Side-chain replacements in a nanobody designed against a TetR/AcrR family regulator

The target was a TetR/AcrR family transcriptional regulator from the Terrabacteria group: MAPRKYTMDKRKAAVEETRRRIVEATLSLHVEKGAFGTSWQDIAHRADVSVGTVYKHFPSLDELVPACGELVFAISRPPSLEDAPRVFAGAGSLEERLGRLVSEFYDFYERGEPYLEIDHQERKLPAVQEWEAYMRATREGFAREALRALEPDEGTVRVLSALIDLPLFKSFRLHDVGKAEAEKIVRSMLVCWIGGTRGGR

The starting binder was a nanobody (VHH) of 116 residues: QVQLQESGGGLVQPGGSLRLSCAASGDISSIFRMGWYRQSPGKQRELVATIFSSGGTSHVYSVKGRFTISRENAKNAWYLQMNSLKPEDTGVYYCHAPLKTGRESWGQGTQVTVSS

Structure prediction before any mutation:
Amino acid sequence: MAPRKYTMDKRKAAVEETRRRIVEATLSLHVEKGAFGTSWQDIAHRADVSVGTVYKHFPSLDELVPACGELVFAISRPPSLEDAPRVFAGAGSLEERLGRLVSEFYDFYERGEPYLEIDHQERKLPAVQEWEAYMRATREGFAREALRALEPDEGTVRVLSALIDLPLFKSFRLHDVGKAEAEKIVRSMLVCWIGGTRGGR
Amino acid sequence: QVQLQESGGGLVQPGGSLRLSCAASGDISSIFRMGWYRQSPGKQRELVATIFSSGGTSHVYSVKGRFTISRENAKNAWYLQMNSLKPEDTGVYYCHAPLKTGRESWGQGTQVTVSS
Repeated sequence: MAPRKYTMDKRKAAVEETRRRIVEATLSLHVEKGAFGTSWQDIAHRADVSVGTVYKHFPSLDELVPACGELVFAISRPPSLEDAPRVFAGAGSLEERLGRLVSEFYDFYERGEPYLEIDHQERKLPAVQEWEAYMRATREGFAREALRALEPDEGTVRVLSALIDLPLFKSFRLHDVGKAEAEKIVRSMLVCWIGGTRGGR
Repeated sequence: QVQLQESGGGLVQPGGSLRLSCAASGDISSIFRMGWYRQSPGKQRELVATIFSSGGTSHVYSVKGRFTISRENAKNAWYLQMNSLKPEDTGVYYCHAPLKTGRESWGQGTQVTVSS
């Protein structure tokens, strides 16, 4: 018979696996039918546990939604502005800086798909609005840093941020354009746009 | 700019309690989420608990029921109450905040050692 401590360690691992299955089931149902279309029974069925087990792990949405958010962030590992100096270190040309900018966000989108899509109903949740604001501020900050030597106006920063946002990445996916090719195309478009605009100024 | 400072770590016997504090200074209003992480020797840093400005919390299961994350708005401080401590809770504990500005801040860490 296994020692009591050893048996408790195995039980902890099983409980953590069950918790993870519940969160993953919730995320997959969220992708399929949205957060508000998902019942506790749906989650229990998808996770292959009883509804009672779901409630033991997550007594309310106040615990389930944050756990789902944390899993998405752990999977996707969003860029952080604190890393922007490292991301751009040694990049001497505009083309190289824009290439690193695009790659940083496209890598993030690849890590996080399909969980990064947020539907209309989810945007009403305060926690979702806060995460979206964080992502927007991060994207704009990286865009601003990529263009720092040019002292870009905020209109230019907002356009650059929009052009490296998730929707374009998804459009490339839907049209069977691979990530590496998409990055190359977007980098070239951005260089042409920014270089052309600077030329007239 | 936000600076985070942990305190409250130390040596404690199994079954004991500690309360970690994370004091924030600077642009406090930019903090929308505070997380406690720990790093055990030879392991990667792992999330322990999270609290959002919207009020939601999450705890990893290994600490649920034993650890409680909370915030005291009047003091610009976040806490991790750690009860029923076990040797596997030993590690360096960090507080971390992603900021509404897209930046993030980490504390320097505080050592928690649980041994008899």

Residues are numbered sequentially along each chain, without an antibody numbering scheme. All structures and outcomes came from computational prediction, and none was confirmed by experiment.

The site was mostly helical. Target W131 and Y134 formed an aromatic patch beside E130, covered by binder F32 and R33 from CDR1, F52 from CDR2 and P98 from CDR3. CDR2 also lay across target P66 and E70, the adjoining framework reached target V15, E16 and H57, and CDR3 met a target loop at L81 and E82. Each candidate was built from the running best, initially the starting design, and compared with it.

1. S58I+R103A altered two binder loops. In CDR2, S58 had hydrogen-bonded to target R19 and rested on P66, while in CDR3, R103 had lain against target L81 and formed a salt bridge with E82. The candidate ranked far worse. It could not be placed reliably on the target, so its contacts were unknown. The loss of either polar interaction may have contributed.

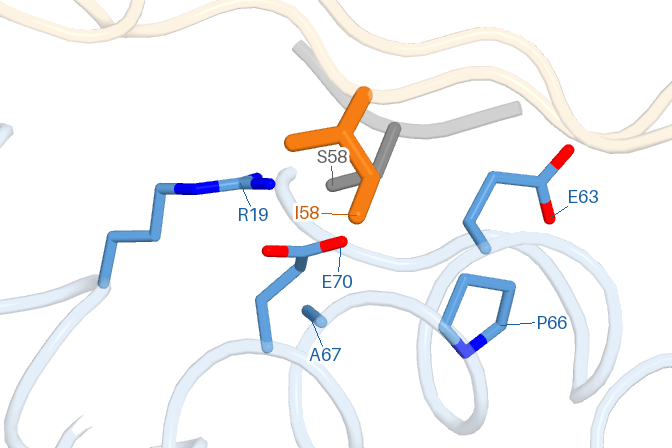
Binder S58I near target R19, P66 and E70, with the old side chain in gray, the new one in orange and target residues in blue. Dashes in these pictures mark polar contacts in a single prediction; the text follows the consensus of the predictions, so the two can differ.

2. S58F+E104Q replaced the same serine, the partner of target R19 and P66, along with a CDR3 glutamate that only grazed target S80 and E82. The pair was predicted to boost binding and became the running best. Binder Q104 lay against target F73, S80 and Y134, hydrogen-bonded to Y134 and the P78 backbone, and bonded through its own backbone to S80 and E82. Binder F58 settled against target R20, V23 and L71. Elsewhere, binder H96 and P98 reached target F73 and the G102 backbone bonded to target T138, while some framework contacts lapsed. Removing a negative charge beside target E82 plausibly let CDR3 sit closer, although the two replacements were not tested separately here.

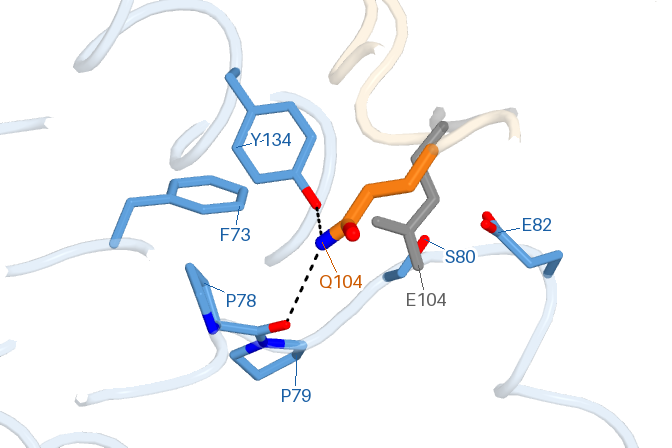
Binder E104Q among target F73, P78, S80, E82 and Y134, with the old binder superimposed on the new pose.

3. In F52Y+L99F, the CDR2 phenylalanine had contacted target P66, A67 and E70, whereas the CDR3 leucine had only brushed target Y134. This candidate ranked better, and both replacements were carried forward. Binder Y52 hydrogen-bonded to target E70 and W131 and rested against A127 and W131, while binder F58 gained contact with target E70. F99 remained peripheral. The contacts pointed to the tyrosine, which adds hydrogen bonding while keeping an aromatic ring, but a contribution from F99 could not be excluded.

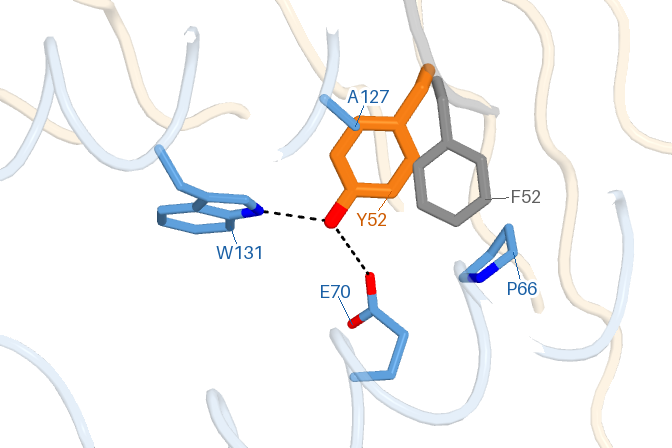
Binder F52Y with target P66, E70, A127 and W131, the old binder overlaid on the new pose.

4. Q104E restored the original glutamate in place of the binder glutamine that engaged target S80, E82 and Y134. Predicted binding diminished sharply. E104 still hydrogen-bonded to target S80, but it lost Y134 and brought its charge close to E82. Binder G102 also lost its backbone bonds to target L81 and T138. Because the two side chains are nearly identical in size, this single replacement suggested that the neutral amide mattered, probably by avoiding repulsion and by offering a hydrogen-bond donor.

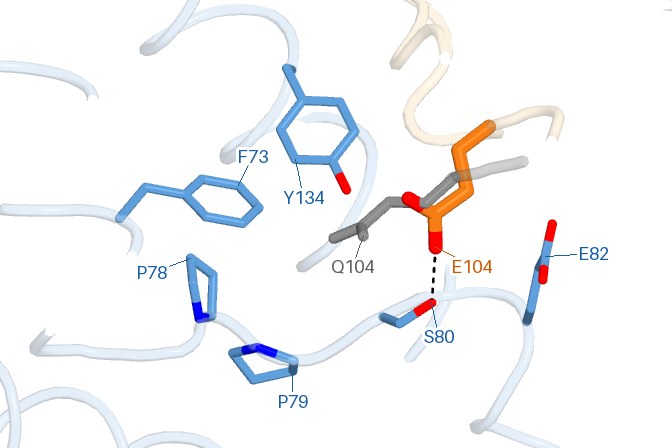
Binder Q104E beside target S80, E82 and Y134.

5. G56W+T101I changed two binder residues at the margin of the interface: G56 in CDR2, lightly touching target D62 and P66, and T101 in CDR3, lightly touching target L81 and A137. The result ranked far worse. W56 leaned on target P66 and I101 stayed marginal, but the binder shifted and its R103 lost the salt bridge to target E82. A bulky ring in place of a flexible glycine may have forced the shift, though neither replacement was isolated.

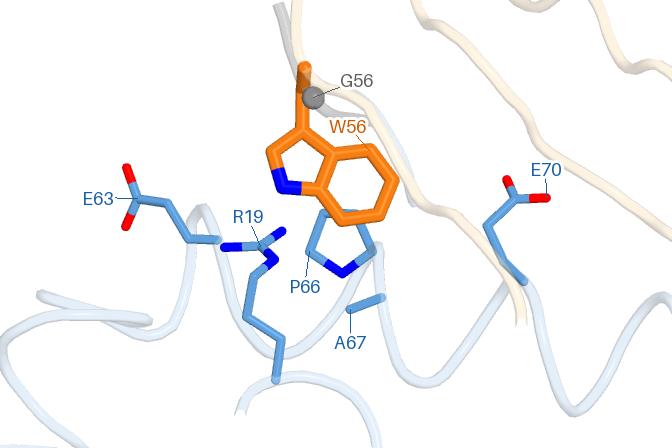
Binder G56W near target E63, P66 and E70, with the old binder superimposed on the new pose.

6. K100F+R103F exchanged two basic CDR3 residues for phenylalanines. K100 had lain along target E130 and A133, and R103 along target L81 and E82, pairing with the latter's charge. The combination was predicted to diminish binding greatly. F100 retained contact with target E130, and F103 with L81 and E82, but the salt bridge was gone and binder Y52 and F58 lost some of their contacts. Both positions faced glutamates, which probably suited flexible, positive side chains better than nonpolar rings.

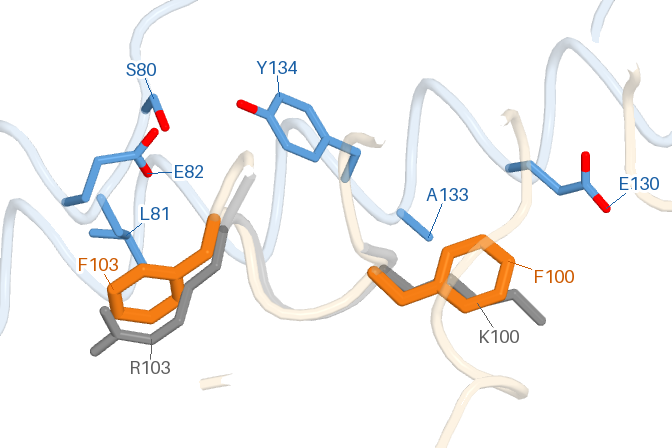
Binder K100F and R103F with target L81, E82, E130 and A133.

7. T57N+G102A involved a CDR2 threonine that skimmed target D62, E63 and P66, and the CDR3 glycine whose backbone bonded to target L81 and T138. It ranked far worse than the running best. N57 formed a backbone hydrogen bond with target D62. A102 pressed against target L81, A137 and T138 without the glycine's hydrogen bonds, and nearby CDR3 contacts were lost. Even a methyl group may have been enough to hold the loop's backbone away from its partners, although G102A was not tested alone.

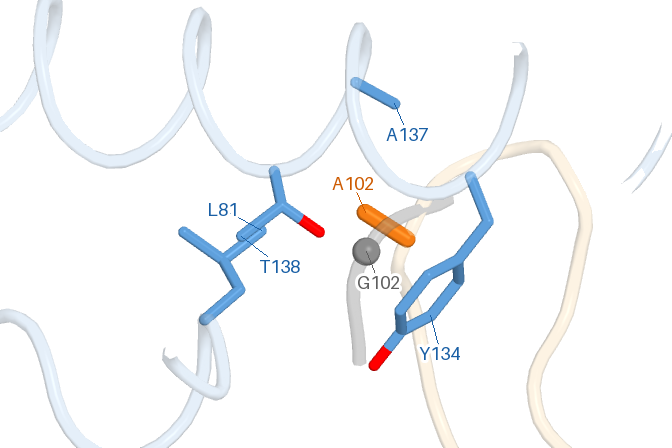
Binder G102A among target L81, Y134, A137 and T138.

8. R33D reversed the charge of a CDR1 residue that formed a salt bridge with target E70. A large loss of binding was predicted. The binder adopted a different pose, in which D33 paired with target R148, outside the original site. A carboxylate facing E70 would turn attraction into repulsion, which likely disfavored the earlier arrangement. A new salt bridge was therefore no sign in itself of a better interface.

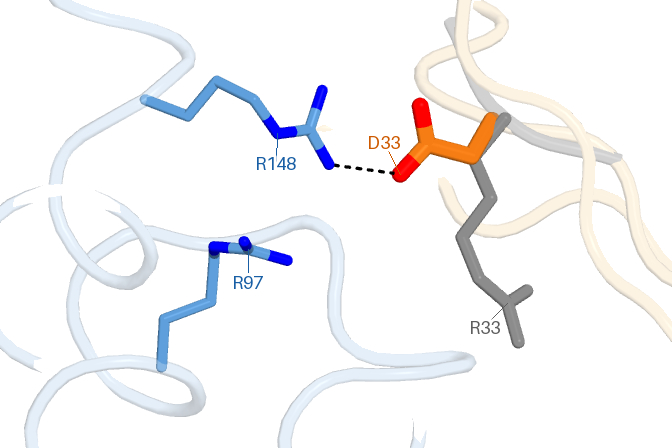
Binder R33D with target R97 and R148, the old binder overlaid on the new pose.

9. Q104H placed an imidazole ring where the binder glutamine had met target S80, E82 and Y134. This candidate ranked far worse. H104 preserved the interactions with Y134 and the backbone bond to E82, but lost those with S80. Across the interface, binder F32 and Y52 gave up interactions with target W131, although some new contacts appeared elsewhere. Avoiding a negative charge was apparently insufficient, and the rigid ring may have fitted the target loop less well than the flexible amide.

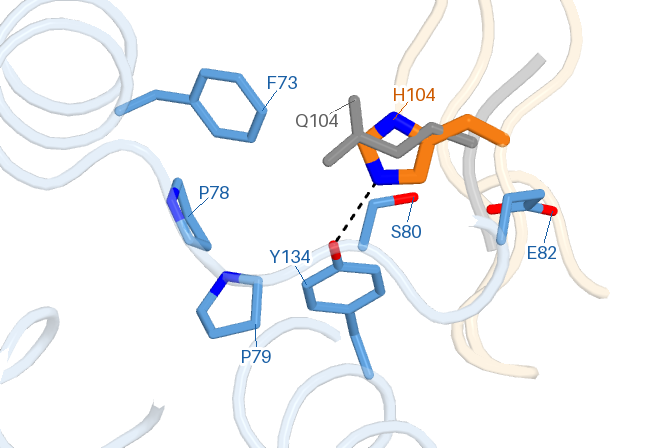
Binder Q104H beside target F73, S80, E82 and Y134.

10. R33V+Q104M introduced hydrophobic side chains in place of the arginine paired with target E70 and the glutamine bonded to target S80, E82 and Y134. Modelled binding diminished steeply. No dependable pose emerged from which to read new contacts. The result was consistent with a need for polar interactions at these positions, without showing which loss weighed more.

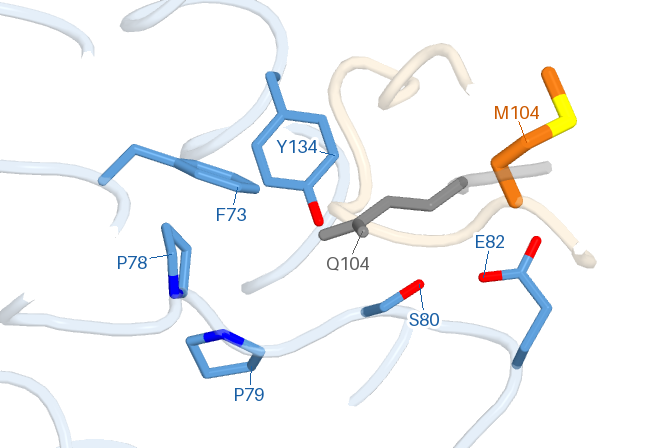
Binder Q104M near target S80, E82 and Y134, with the variant superimposed on the earlier design's pose.

11. T57N+P98I changed the threonine on the fringe of target D62, E63 and P66, together with a CDR3 proline resting on target W131 and Y134. The ranking was essentially unchanged, and the running best was retained. N57 again bonded to the backbone of target D62, and I98 contacted target F73 and Y134, while binder Y52 and H96 lost contacts. Gains and losses may have cancelled. The tolerance of T57N here also made G102A the likelier cause of the decline in candidate 7.

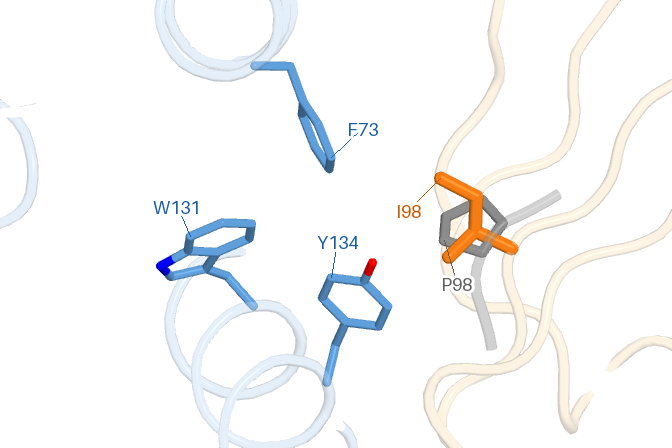
Binder P98I with target F73, W131 and Y134.

12. F32T+R103Y replaced the CDR1 ring that covered target E130, W131 and Y134, and the CDR3 arginine that met target L81 and E82. The pair ranked far worse, and the binder's position on the target became uncertain. Threonine probably could not cover the aromatic patch, and tyrosine could not form a salt bridge with E82, but the separate costs were unknown.

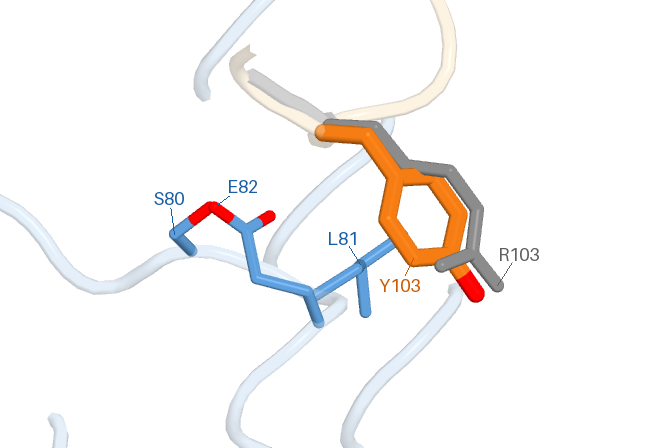
Binder R103Y beside target S80, L81 and E82.

13. S54A removed the hydroxyl from a CDR2 serine that had no consistent contact with the target. It was predicted to boost binding and entered the running best. A54 made only glancing contact with target P126, so the contacts did not explain the gain. A small nonpolar group may simply have suited the neighborhood of the proline, or the shape of the binder loop.

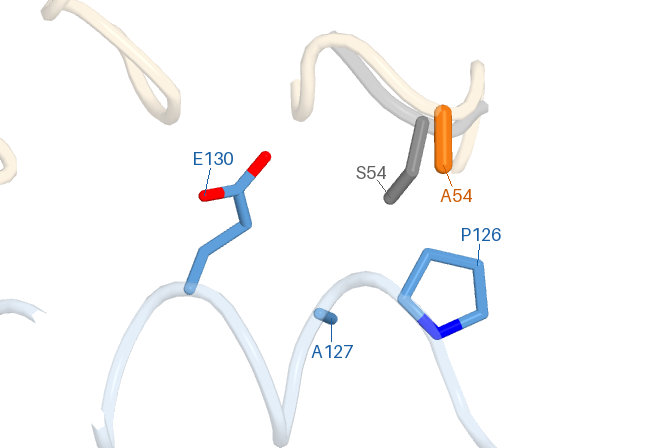
Binder S54A near target P126, A127 and E130.

14. T57R put a long, positive side chain at the CDR2 position that had lightly touched target D62, E63 and P66. The candidate ranked worse. R57 made a backbone hydrogen bond with target D62, and binder S53 gained one with target E130, yet no salt bridge formed with the nearby acidic residues. These contacts left the decline unexplained, although confining an arginine without pairing its charge may have carried a cost.

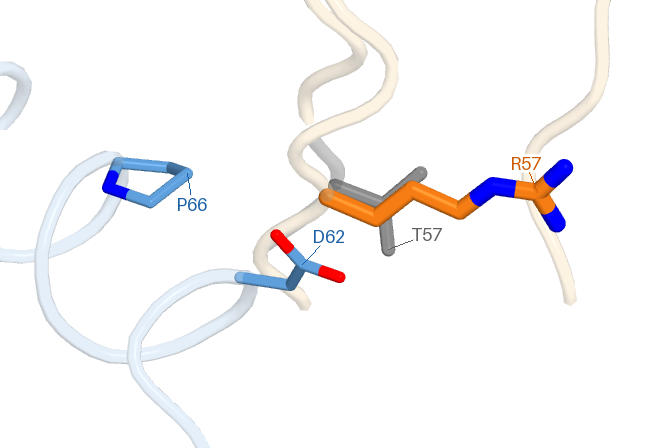
Binder T57R with target D62 and P66.

15. Y52F+F58T altered two CDR2 aromatics. Y52 had hydrogen-bonded to target E70 and W131 and touched A127, while F58 by then lay over target P66, A67 and E70. Predicted binding diminished greatly, and the complex could not be modelled with confidence. Since F52 had supported a defined pose in candidate 2, losing the ring at position 58 probably contributed, perhaps compounded by the missing tyrosine hydroxyl.

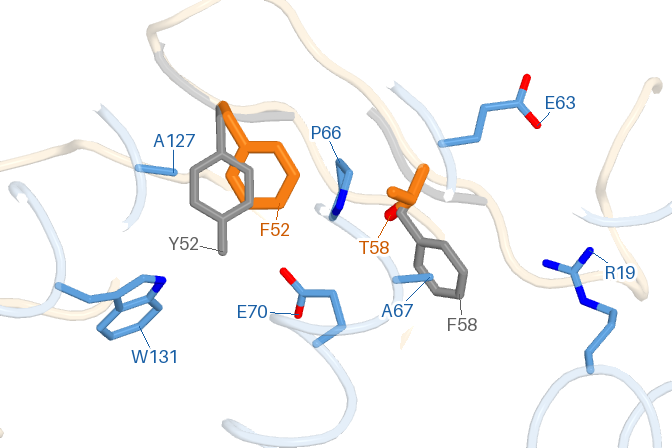
Binder Y52F and F58T near target P66, A67, E70, A127 and W131, with the variant overlaid on the earlier design's pose.

The best design overall was candidate 13, which carried F52Y+S54A+S58F+L99F+E104Q. It ranked far better than the starting design, and its interface was predicted with confidence.

Its sequence was: QVQLQESGGGLVQPGGSLRLSCAASGDISSIFRMGWYRQSPGKQRELVATIYSAGGTFHVYSVKGRFTISRENAKNAWYLQMNSLKPEDTGVYYCHAPFKTGRQSWGQGTQVTVSS

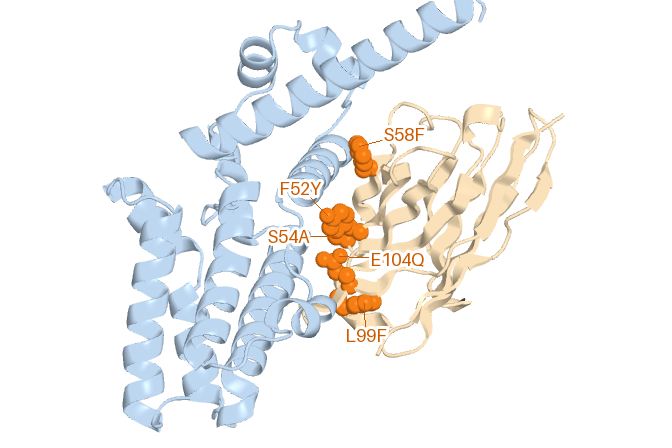
The whole final complex, with the target in pale blue, the binder in pale orange and the side chains that differ from the start as orange spheres.

Taken together, the predictions favored a binder that combined aromatic coverage of the target helices with well-placed polar groups. Binder F32 and P98 covered target W131 and Y134, and F58 covered target P66 and A67. Target E70 was met by a positive charge at binder R33 and by hydroxyl groups at T50 and Y52. Along the target loop from S80 to E82, the favored CDR3 had glycine at 102 for close backbone hydrogen bonding, arginine at 103 and a neutral glutamine at 104, while its K100 paired with target E130. Alanine was preferred to serine at the peripheral position 54. Single replacements supported the preferences at 33, 54 and 104, whereas the others rested on paired replacements or on contacts alone.

The predictions argued against negative charge at binder positions 33 and 104, histidine at 104 and arginine at 57. With less certainty, they also disfavored enlarging the glycines at 56 and 102, removing the positive charges at 100 and 103, and trading the rings at 32 and 58 for a small polar side chain.